Q: What is the target, and where does the binder sit?

A: The target is the ribonuclease VapC, possibly a single domain of it. The site spans helices, loops and a short stretch of strand, mixing hydrophobic side chains with charged, mostly acidic ones. All structures and effects here are computed, coming from a model's assessment of the interface rather than from measurement.

Q: The target sequence is: MIAVDTSALMAIVLDEPEANFCIGALETEADLLISAGTVAEALIVSARRNVGGEMARLIDGLGFEIVSLTPASARRVAHAYEMWGKGVHPAGLNFGDCFAYEVAKEHACRLLFVGDDFTKTDIERVI

The starting minibinder, our first parent sequence, is: SGQTVEELSAEIDRLLAEAMALAAQDDFDGTRDRFDRARAARERLKEISTDKELFLEIRRKFQAVVKHIARLGKEEEARAAQ

Predicted complex (target, then binder):
């Protein structure tokens, strides 16, 4: 079981060098988790890059368990920013990052991401 | 009233195989059409099956098509710019 960040999905949709690594990780895991907040971010960011249709198909094709936002999870997302957020900690998580962080921590699983977004946090990386 | 697990699985396999063949012909619209129909069939399959191994196999086939949709979209953009 792994959680997935927007950065991994964007790498696939834009066919970036990391695309094959992300696809490989997604192939080997029986259960894929994603925050509803991360889905919203991915659709918004991809639409601004003119790949919104491709992103929607990717998310639908992978068959994620989409984790709902609740009053409790909203508080945990805010706490994640308080701990690791831009302007608070060198990890520099932005608003969208905190949704991916929260799902990974709440479900005690690794996070699939591209780049350095989570490397200074306590998140366990998939690759 | 309705398709069996085997019938829906075979339909998904057929549609994804067609999508791959259309992708090899650079038919972006045809590839997306087959993908969307396969996705609809998978939603119907989820109503009658919880077999994780089956859905993992199906996911791998969807991923192969998604990679080609991303490639074809990028190539269509490049052709339109000529």
């Amino acid at each position: 079981m792994i959680a997935v960040d927007t950065s991994a999905l964007m790498a696939i949709v834009l066919d970036e060098p990391e695309a094959n690594f992300c696809i490989g990780a997604l192939e080997t895991e029986a259960d894929l988790l994603i925050s509803a907040g991360t889905v919203a971010e991915a659709l918004i960011v991809s639409a601004r890059r003119n790949v919104g249709g491709e992103m929607a198909r990717l998310i639908d094709g992978l068959g994620f368990e989409i984790v709902s936002l609740t009053p409790a999870s909203a508080r945990r997302v805010a706490h994640a920013y308080e701990m690791w957020g831009k302007g608070v900690h060198p990890a520099g998580l932005n608003f969208g990052d905190c949704f991916a962080y929260e799902v990974a921590k709440e479900h005690a699983c690794r996070l699939l991401f591209v780049g350095d977004d989570f490397t200074k946090t306590d998140i366990e990386r998939v690759i | 009233s309705g398709q069996t697990v085997e019938e829906l699985s075979a339909e998904i396999d057929r549609l994804l195989a067609e999508a791959m063949a259309l992708a090899a012909q650079d038919d972006f619209d045809g590839t997306r059409d087959r993908f969307d129909r396969a996705r609809a069939a998978r939603e119907r399959l989820k109503e009658i099956s919880t077999d994780k191994e089956l859905f993992l196999e199906i996911r791998r086939k969807f991923q192969a098509v998604v990679k080609h949709i991303a490639r074809l979209g990028k190539e269509e953009e490049a052709r339109a710019a000529q």

What do the binder substitutions Arg32Met and Phe35Val do together?

A: They give a poorer predicted binder. In the parent sequence, both helix 2 residues lie against target Arg57. Methionine removes a like-charge pairing and valine shrinks a hydrophobic surface, but the variant cannot be placed reliably, so its contacts are unknown.

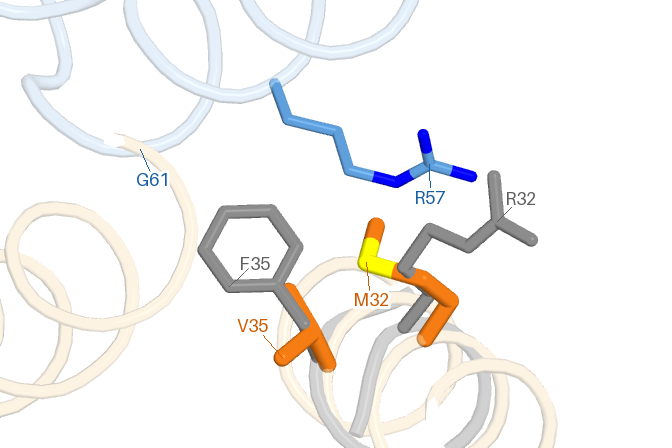
Arg32Met and Phe35Val overlaid on the parent pose near target Arg57 and Gly61, with old side chains gray, new ones orange and target residues blue. Dashes in these pictures mark polar contacts in a single prediction; only those that persist from model to model count as bonds in the text.

Q: What about Arg42Leu, also in helix 2?

A: It is predicted to be harmless, with no clear gain, and is not kept. Arginine hydrogen-bonds to the backbone of target Asp60 and Gly61, whereas leucine only grazes Asp60. Those bonds appear dispensable here.

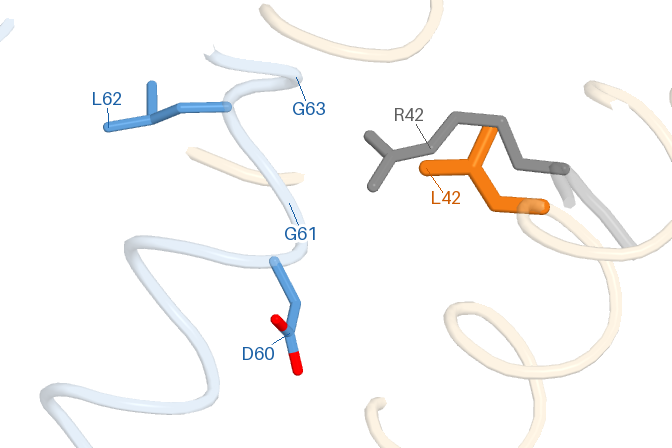
Arg42Leu beside target Asp60 and Gly61.

Q: And Arg59Tyr, in helix 3?

A: This step is predicted to be harmful. Arginine hydrogen-bonds to the backbone of target Glu29 and rests against target Leu32 and Leu62. The variant has no dependable placement, but a rigid ring may be unable to copy arginine's flexible stem and polar tip.

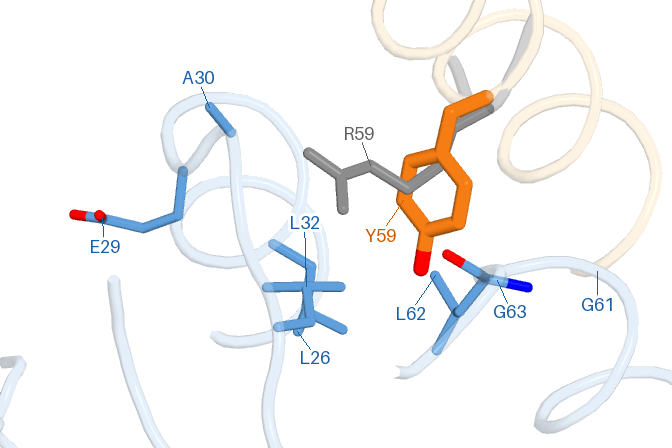
Arg59Tyr overlaid on the parent pose near target Glu29, Leu32 and Leu62.

Q: How does Lys67Tyr fare?

A: It makes a poorer predicted binder. This helix 3 lysine hydrogen-bonds to target Asn20 and touches target Ile23. The tyrosine complex is too uncertain for its contacts to explain the loss.

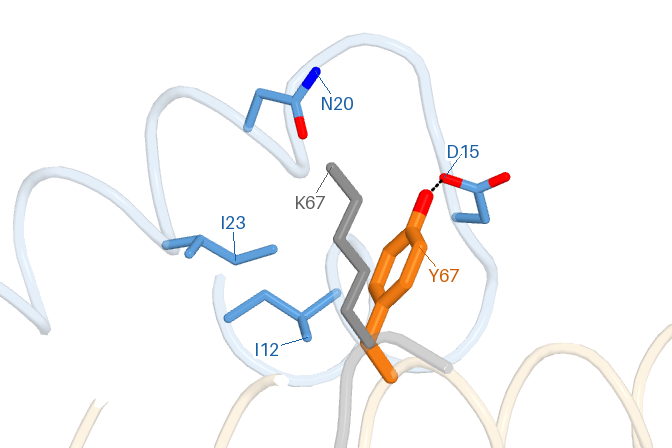
Lys67Tyr near target Asn20 and Ile23.

Q: What happens with Gln63Ile?

A: The result is a far better predicted binder, which becomes the parent sequence. Glutamine, in helix 3, touches target Leu62; isoleucine keeps that contact and adds target Glu27. A branched hydrocarbon plausibly suits the leucine's surroundings better than a polar amide.

Elsewhere, binder Arg60 gains a hydrogen bond to the backbone of target Glu27, and binder Val66 and Ile69 meet target Arg57. Binder Lys67 loses its bond to target Asn20, and binder Ala70 leaves target Val13.

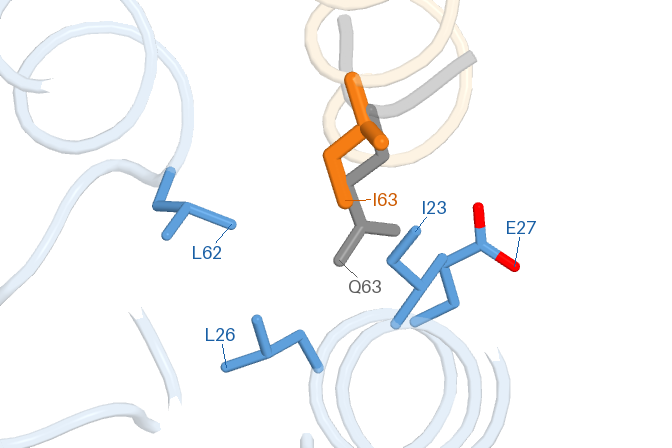
Gln63Ile among target Ile23, Leu26, Glu27 and Leu62.

Q: What does Ile63Asp do at that same position?

A: It is predicted to be very harmful, and the binder shifts its pose. Isoleucine's packing with target Glu27 and Leu62 gives way to a carboxylate against target Ile23 and close to Glu27. Charge repulsion and lost hydrophobic contact probably both matter.

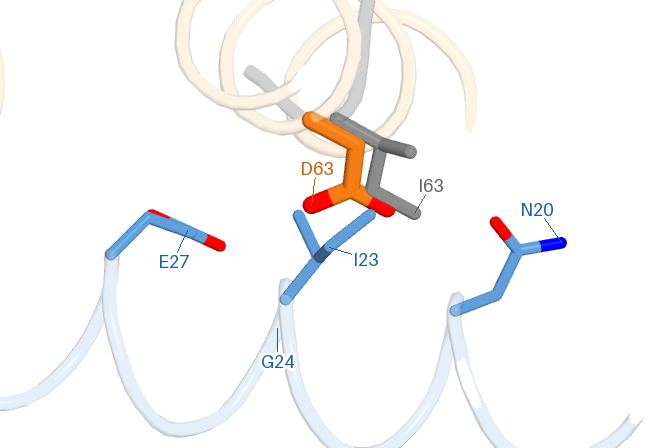
Ile63Asp near target Ile23 and Glu27, with the parent overlaid on the new pose.

Q: And Arg59Phe?

A: That is a far poorer predicted binder, again in a different pose. In the current parent sequence, arginine hydrogen-bonds to the target backbone at Leu26, Glu29, Ala30 and Leu62. Phenylalanine touches target Ile23, Leu26, Glu27, Leu58 and Leu62, but its ring cannot donate those bonds. Hydrophobic contact seems an inadequate replacement.

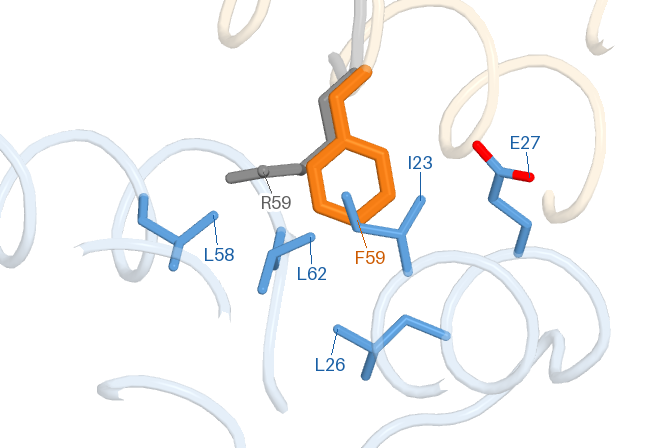
Arg59Phe near target Ile23, Leu26 and Leu62, with the parent overlaid on the new pose.

Q: Suppose Leu56Phe accompanies Arg59Tyr?

A: The pair is predicted to be very harmful. Binder Leu56, in helix 3, normally lies against target Thr28 and Ala30, beside the backbone that binder Arg59 holds. No trustworthy arrangement emerges for the variant. Losing arginine probably contributes, while phenylalanine's share is unclear.

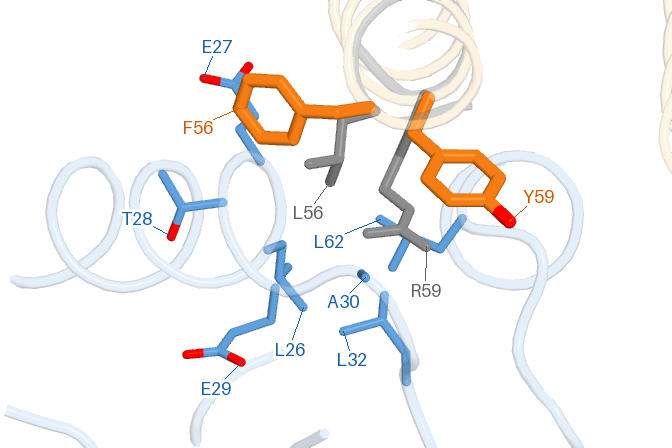
Leu56Phe and Arg59Tyr overlaid on the parent pose near target Thr28, Glu29 and Ala30.

Q: How about Arg60His with Ile63Tyr?

A: Together they make a poorer predicted binder. Histidine, in helix 3, preserves arginine's packing and backbone hydrogen bond with target Glu27. Tyrosine meets target Ile23 and Leu58 instead of Glu27 and Leu62, and binder Lys67 loses touch with target Ile23. The larger ring may fit less well, though neither substitution is isolated.

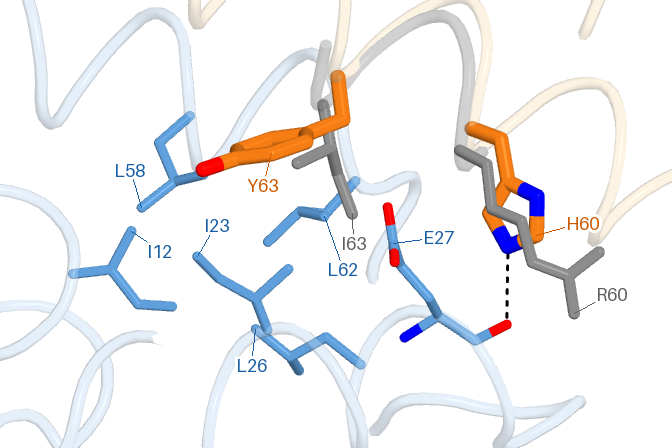
Arg60His and Ile63Tyr near target Ile23, Glu27, Leu58 and Leu62.

Q: What does Leu56Tyr do alone?

A: It is predicted to be very harmful. Tyrosine keeps leucine's contact with target Ala30, loses target Thr28 and hydrogen-bonds to the backbone of target Glu27. Meanwhile, binder Arg60 loses its own bond to that backbone, and binder Arg59 loses those to target Leu26 and Leu62. The bulky ring seems to unsettle its neighbors, and gains elsewhere, such as binder Lys67 bonding to target Asn20, do not compensate.

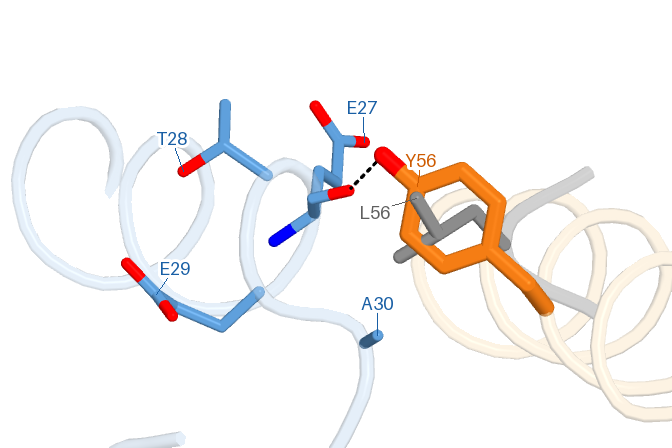
Leu56Tyr beside target Glu27, Thr28 and Ala30.

Q: Back in helix 2, what about Phe35Lys?

A: A far poorer predicted binder results. In this parent sequence, the ring covers target Asp60 and Gly61, while the lysine variant's placement is uncertain. Glycine leaves the backbone exposed, which may suit a flat ring better than a flexible, charged chain.

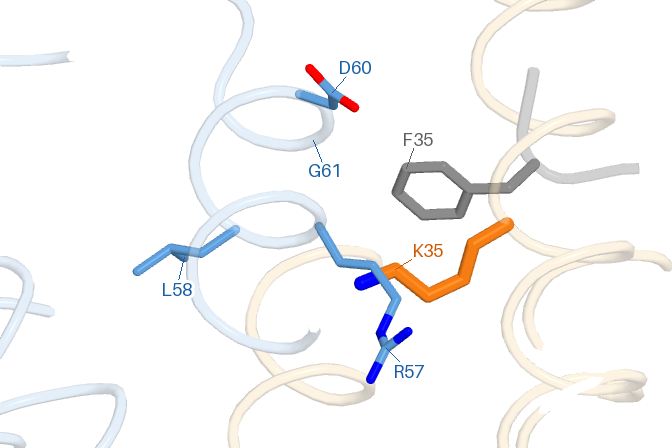
Phe35Lys near target Arg57, Asp60 and Gly61.

Q: What comes of Arg42Tyr with Leu56Arg?

A: This step is predicted to be very harmful. Tyrosine gives up the backbone hydrogen bonds to target Asp60 and Gly61 and merely brushes that region. The new arginine touches target Glu27 instead of Thr28 and Ala30, and binder Arg60 loses its bond to that glutamate's backbone. The resemblance to Leu56Tyr suggests trouble at position 56, without proving it.

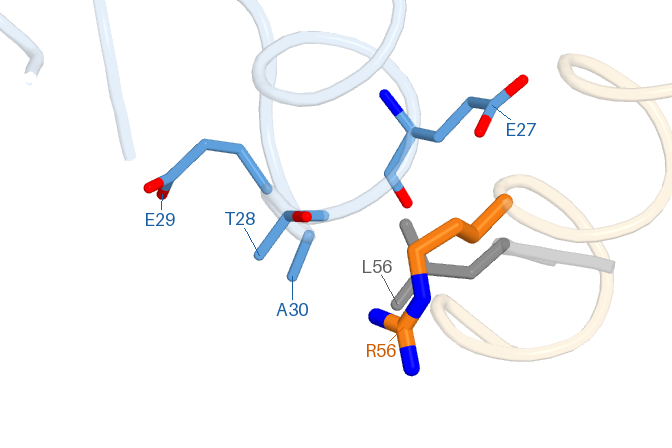
Leu56Arg beside target Glu27, Thr28 and Ala30.

Q: And Arg42Ile with Ala70His?

A: They yield a far poorer predicted binder. Isoleucine also gives up the bonds to target Asp60 and Gly61. In helix 3, alanine hardly reaches target Glu54, whereas histidine hydrogen-bonds to it and to the backbone of target Val13. Binder Lys67 gains a salt bridge with target Asp15, while binder Ile69 leaves target Arg57. Given these gains and the earlier tolerance of Arg42Leu, the contacts do not readily explain so large a loss.

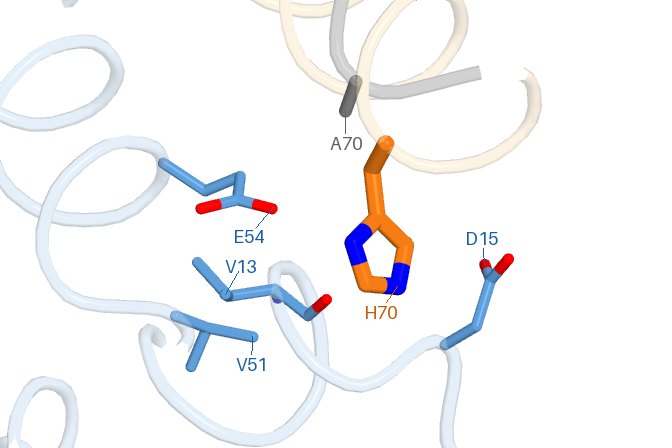
Ala70His near target Val13 and Glu54.

Q: What if Leu56Val is paired with Arg59Tyr?

A: That is predicted to be very harmful. Valine shortens the side chain facing target Thr28 and Ala30, and tyrosine replaces the backbone-binding arginine. As with the other Arg59Tyr variants, the complex cannot be modelled reliably, which points toward that shared substitution.

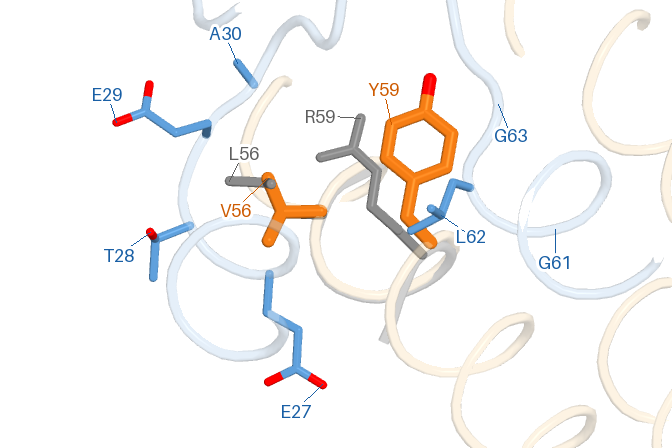
Leu56Val and Arg59Tyr overlaid on the parent pose near target Thr28, Ala30 and Leu62.

Q: How does Phe35Val fare by itself?

A: It is a far poorer predicted binder. Valine touches target Arg57 rather than Asp60 and Gly61, and is probably too small to replace the ring's broad face. Helix 3 gains contacts with target Asp15, Asn20 and Glu54, but these do not make up the difference.

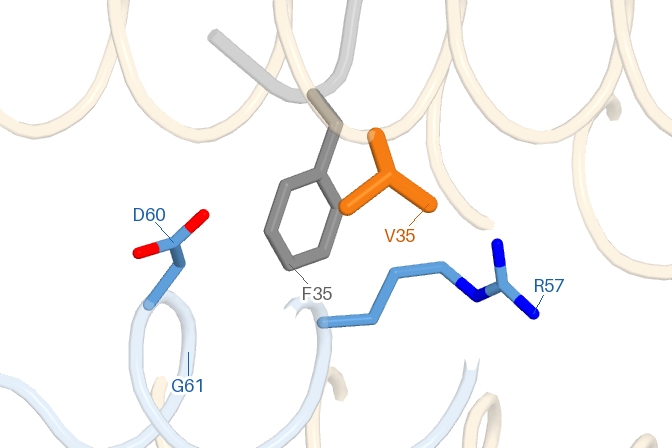
Phe35Val near target Arg57, Asp60 and Gly61.

Q: What about Arg39Phe with Glu77Arg?

A: The pair is predicted to be helpful, and both join Gln63Ile in the parent sequence. In helix 2, phenylalanine stays against target Asp60 but gives up arginine's salt bridge. In helix 3, glutamate has no lasting target contact, whereas arginine forms a salt bridge with target Glu54 and hydrogen-bonds to the backbone of target Asn50. Binder Leu56 also meets target Glu27. Reversing the charge near an acidic residue is a plausible explanation, though the two effects cannot be separated.

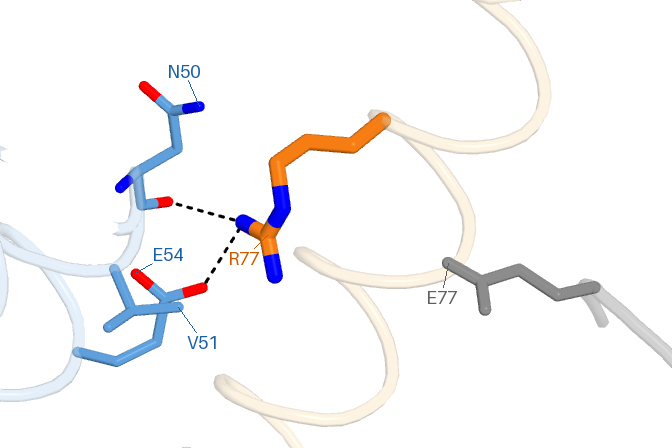
Glu77Arg near target Asn50 and Glu54, with the parent overlaid on the new pose.

Q: And Phe39Ile with Leu56Val?

A: This step is predicted to be harmless but about neutral, so the parent sequence stays. Isoleucine rests against target Asp60 as phenylalanine does, and valine touches target Ala30 in place of leucine's contact with target Glu27. Both positions seem to accept a smaller hydrophobic side chain, at least together.

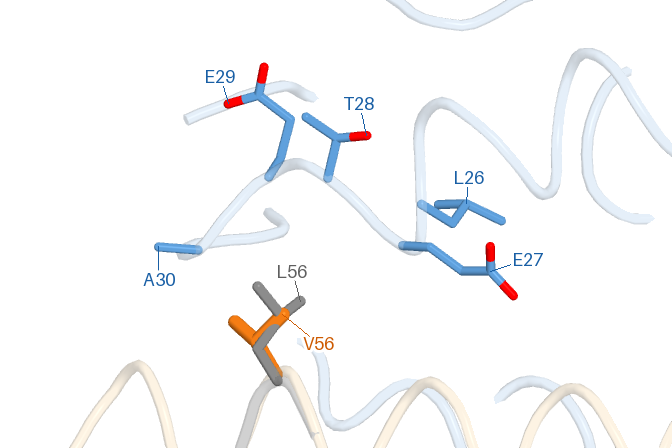
Leu56Val beside target Glu27 and Ala30.

Q: What do Arg32Gln and Phe35Lys do?

A: They make a far poorer predicted binder. Both positions still touch target Arg57, but while glutamine removes a positive charge beside it, lysine introduces another. Binder Arg77 loses its bonds to target Asn50 and Glu54, and binder Leu56 leaves target Glu27, although helix 3 gains contacts with target Val13, Asp15 and Asn20. Losing the ring is the likelier cause, since Phe35Lys alone is also predicted to be very harmful.

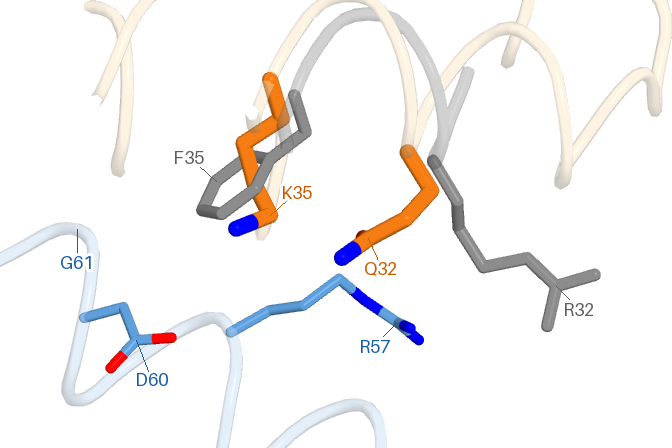
Arg32Gln and Phe35Lys near target Arg57, Asp60 and Gly61.

Q: Where does that leave the design?

A: The best overall carries Arg39Phe, Gln63Ile and Glu77Arg. It is a far better predicted binder than the start, with a confidently modelled interface.

Its sequence is: SGQTVEELSAEIDRLLAEAMALAAQDDFDGTRDRFDRAFAARERLKEISTDKELFLEIRRKFIAVVKHIARLGKEERARAAQ

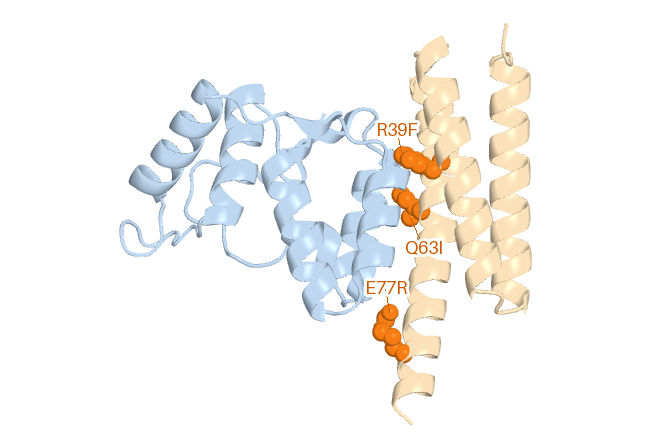
The final complex, with the target pale blue, the binder pale orange, and Arg39Phe, Gln63Ile and Glu77Arg as orange spheres.

Q: What does this target want from a binder?

A: The predictions favor an interface carried by binder Phe35, Arg59 and Ile63. These supply an aromatic ring against the target helix around Arg57, a long hydrogen-bond donor for the target backbone around Glu29, and a branched hydrophobic side chain beside target Leu62. They also favor binder Arg77 reaching target Glu54, combined with a hydrophobic residue at binder position 39.

Binder position 56 appears to suit leucine or valine, and position 42 tolerates leucine in the starting design. The predictions argue against bulky residues at 56, aromatic rings at 59, aspartate at 63, and valine or lysine at 35, even when new contacts appear elsewhere.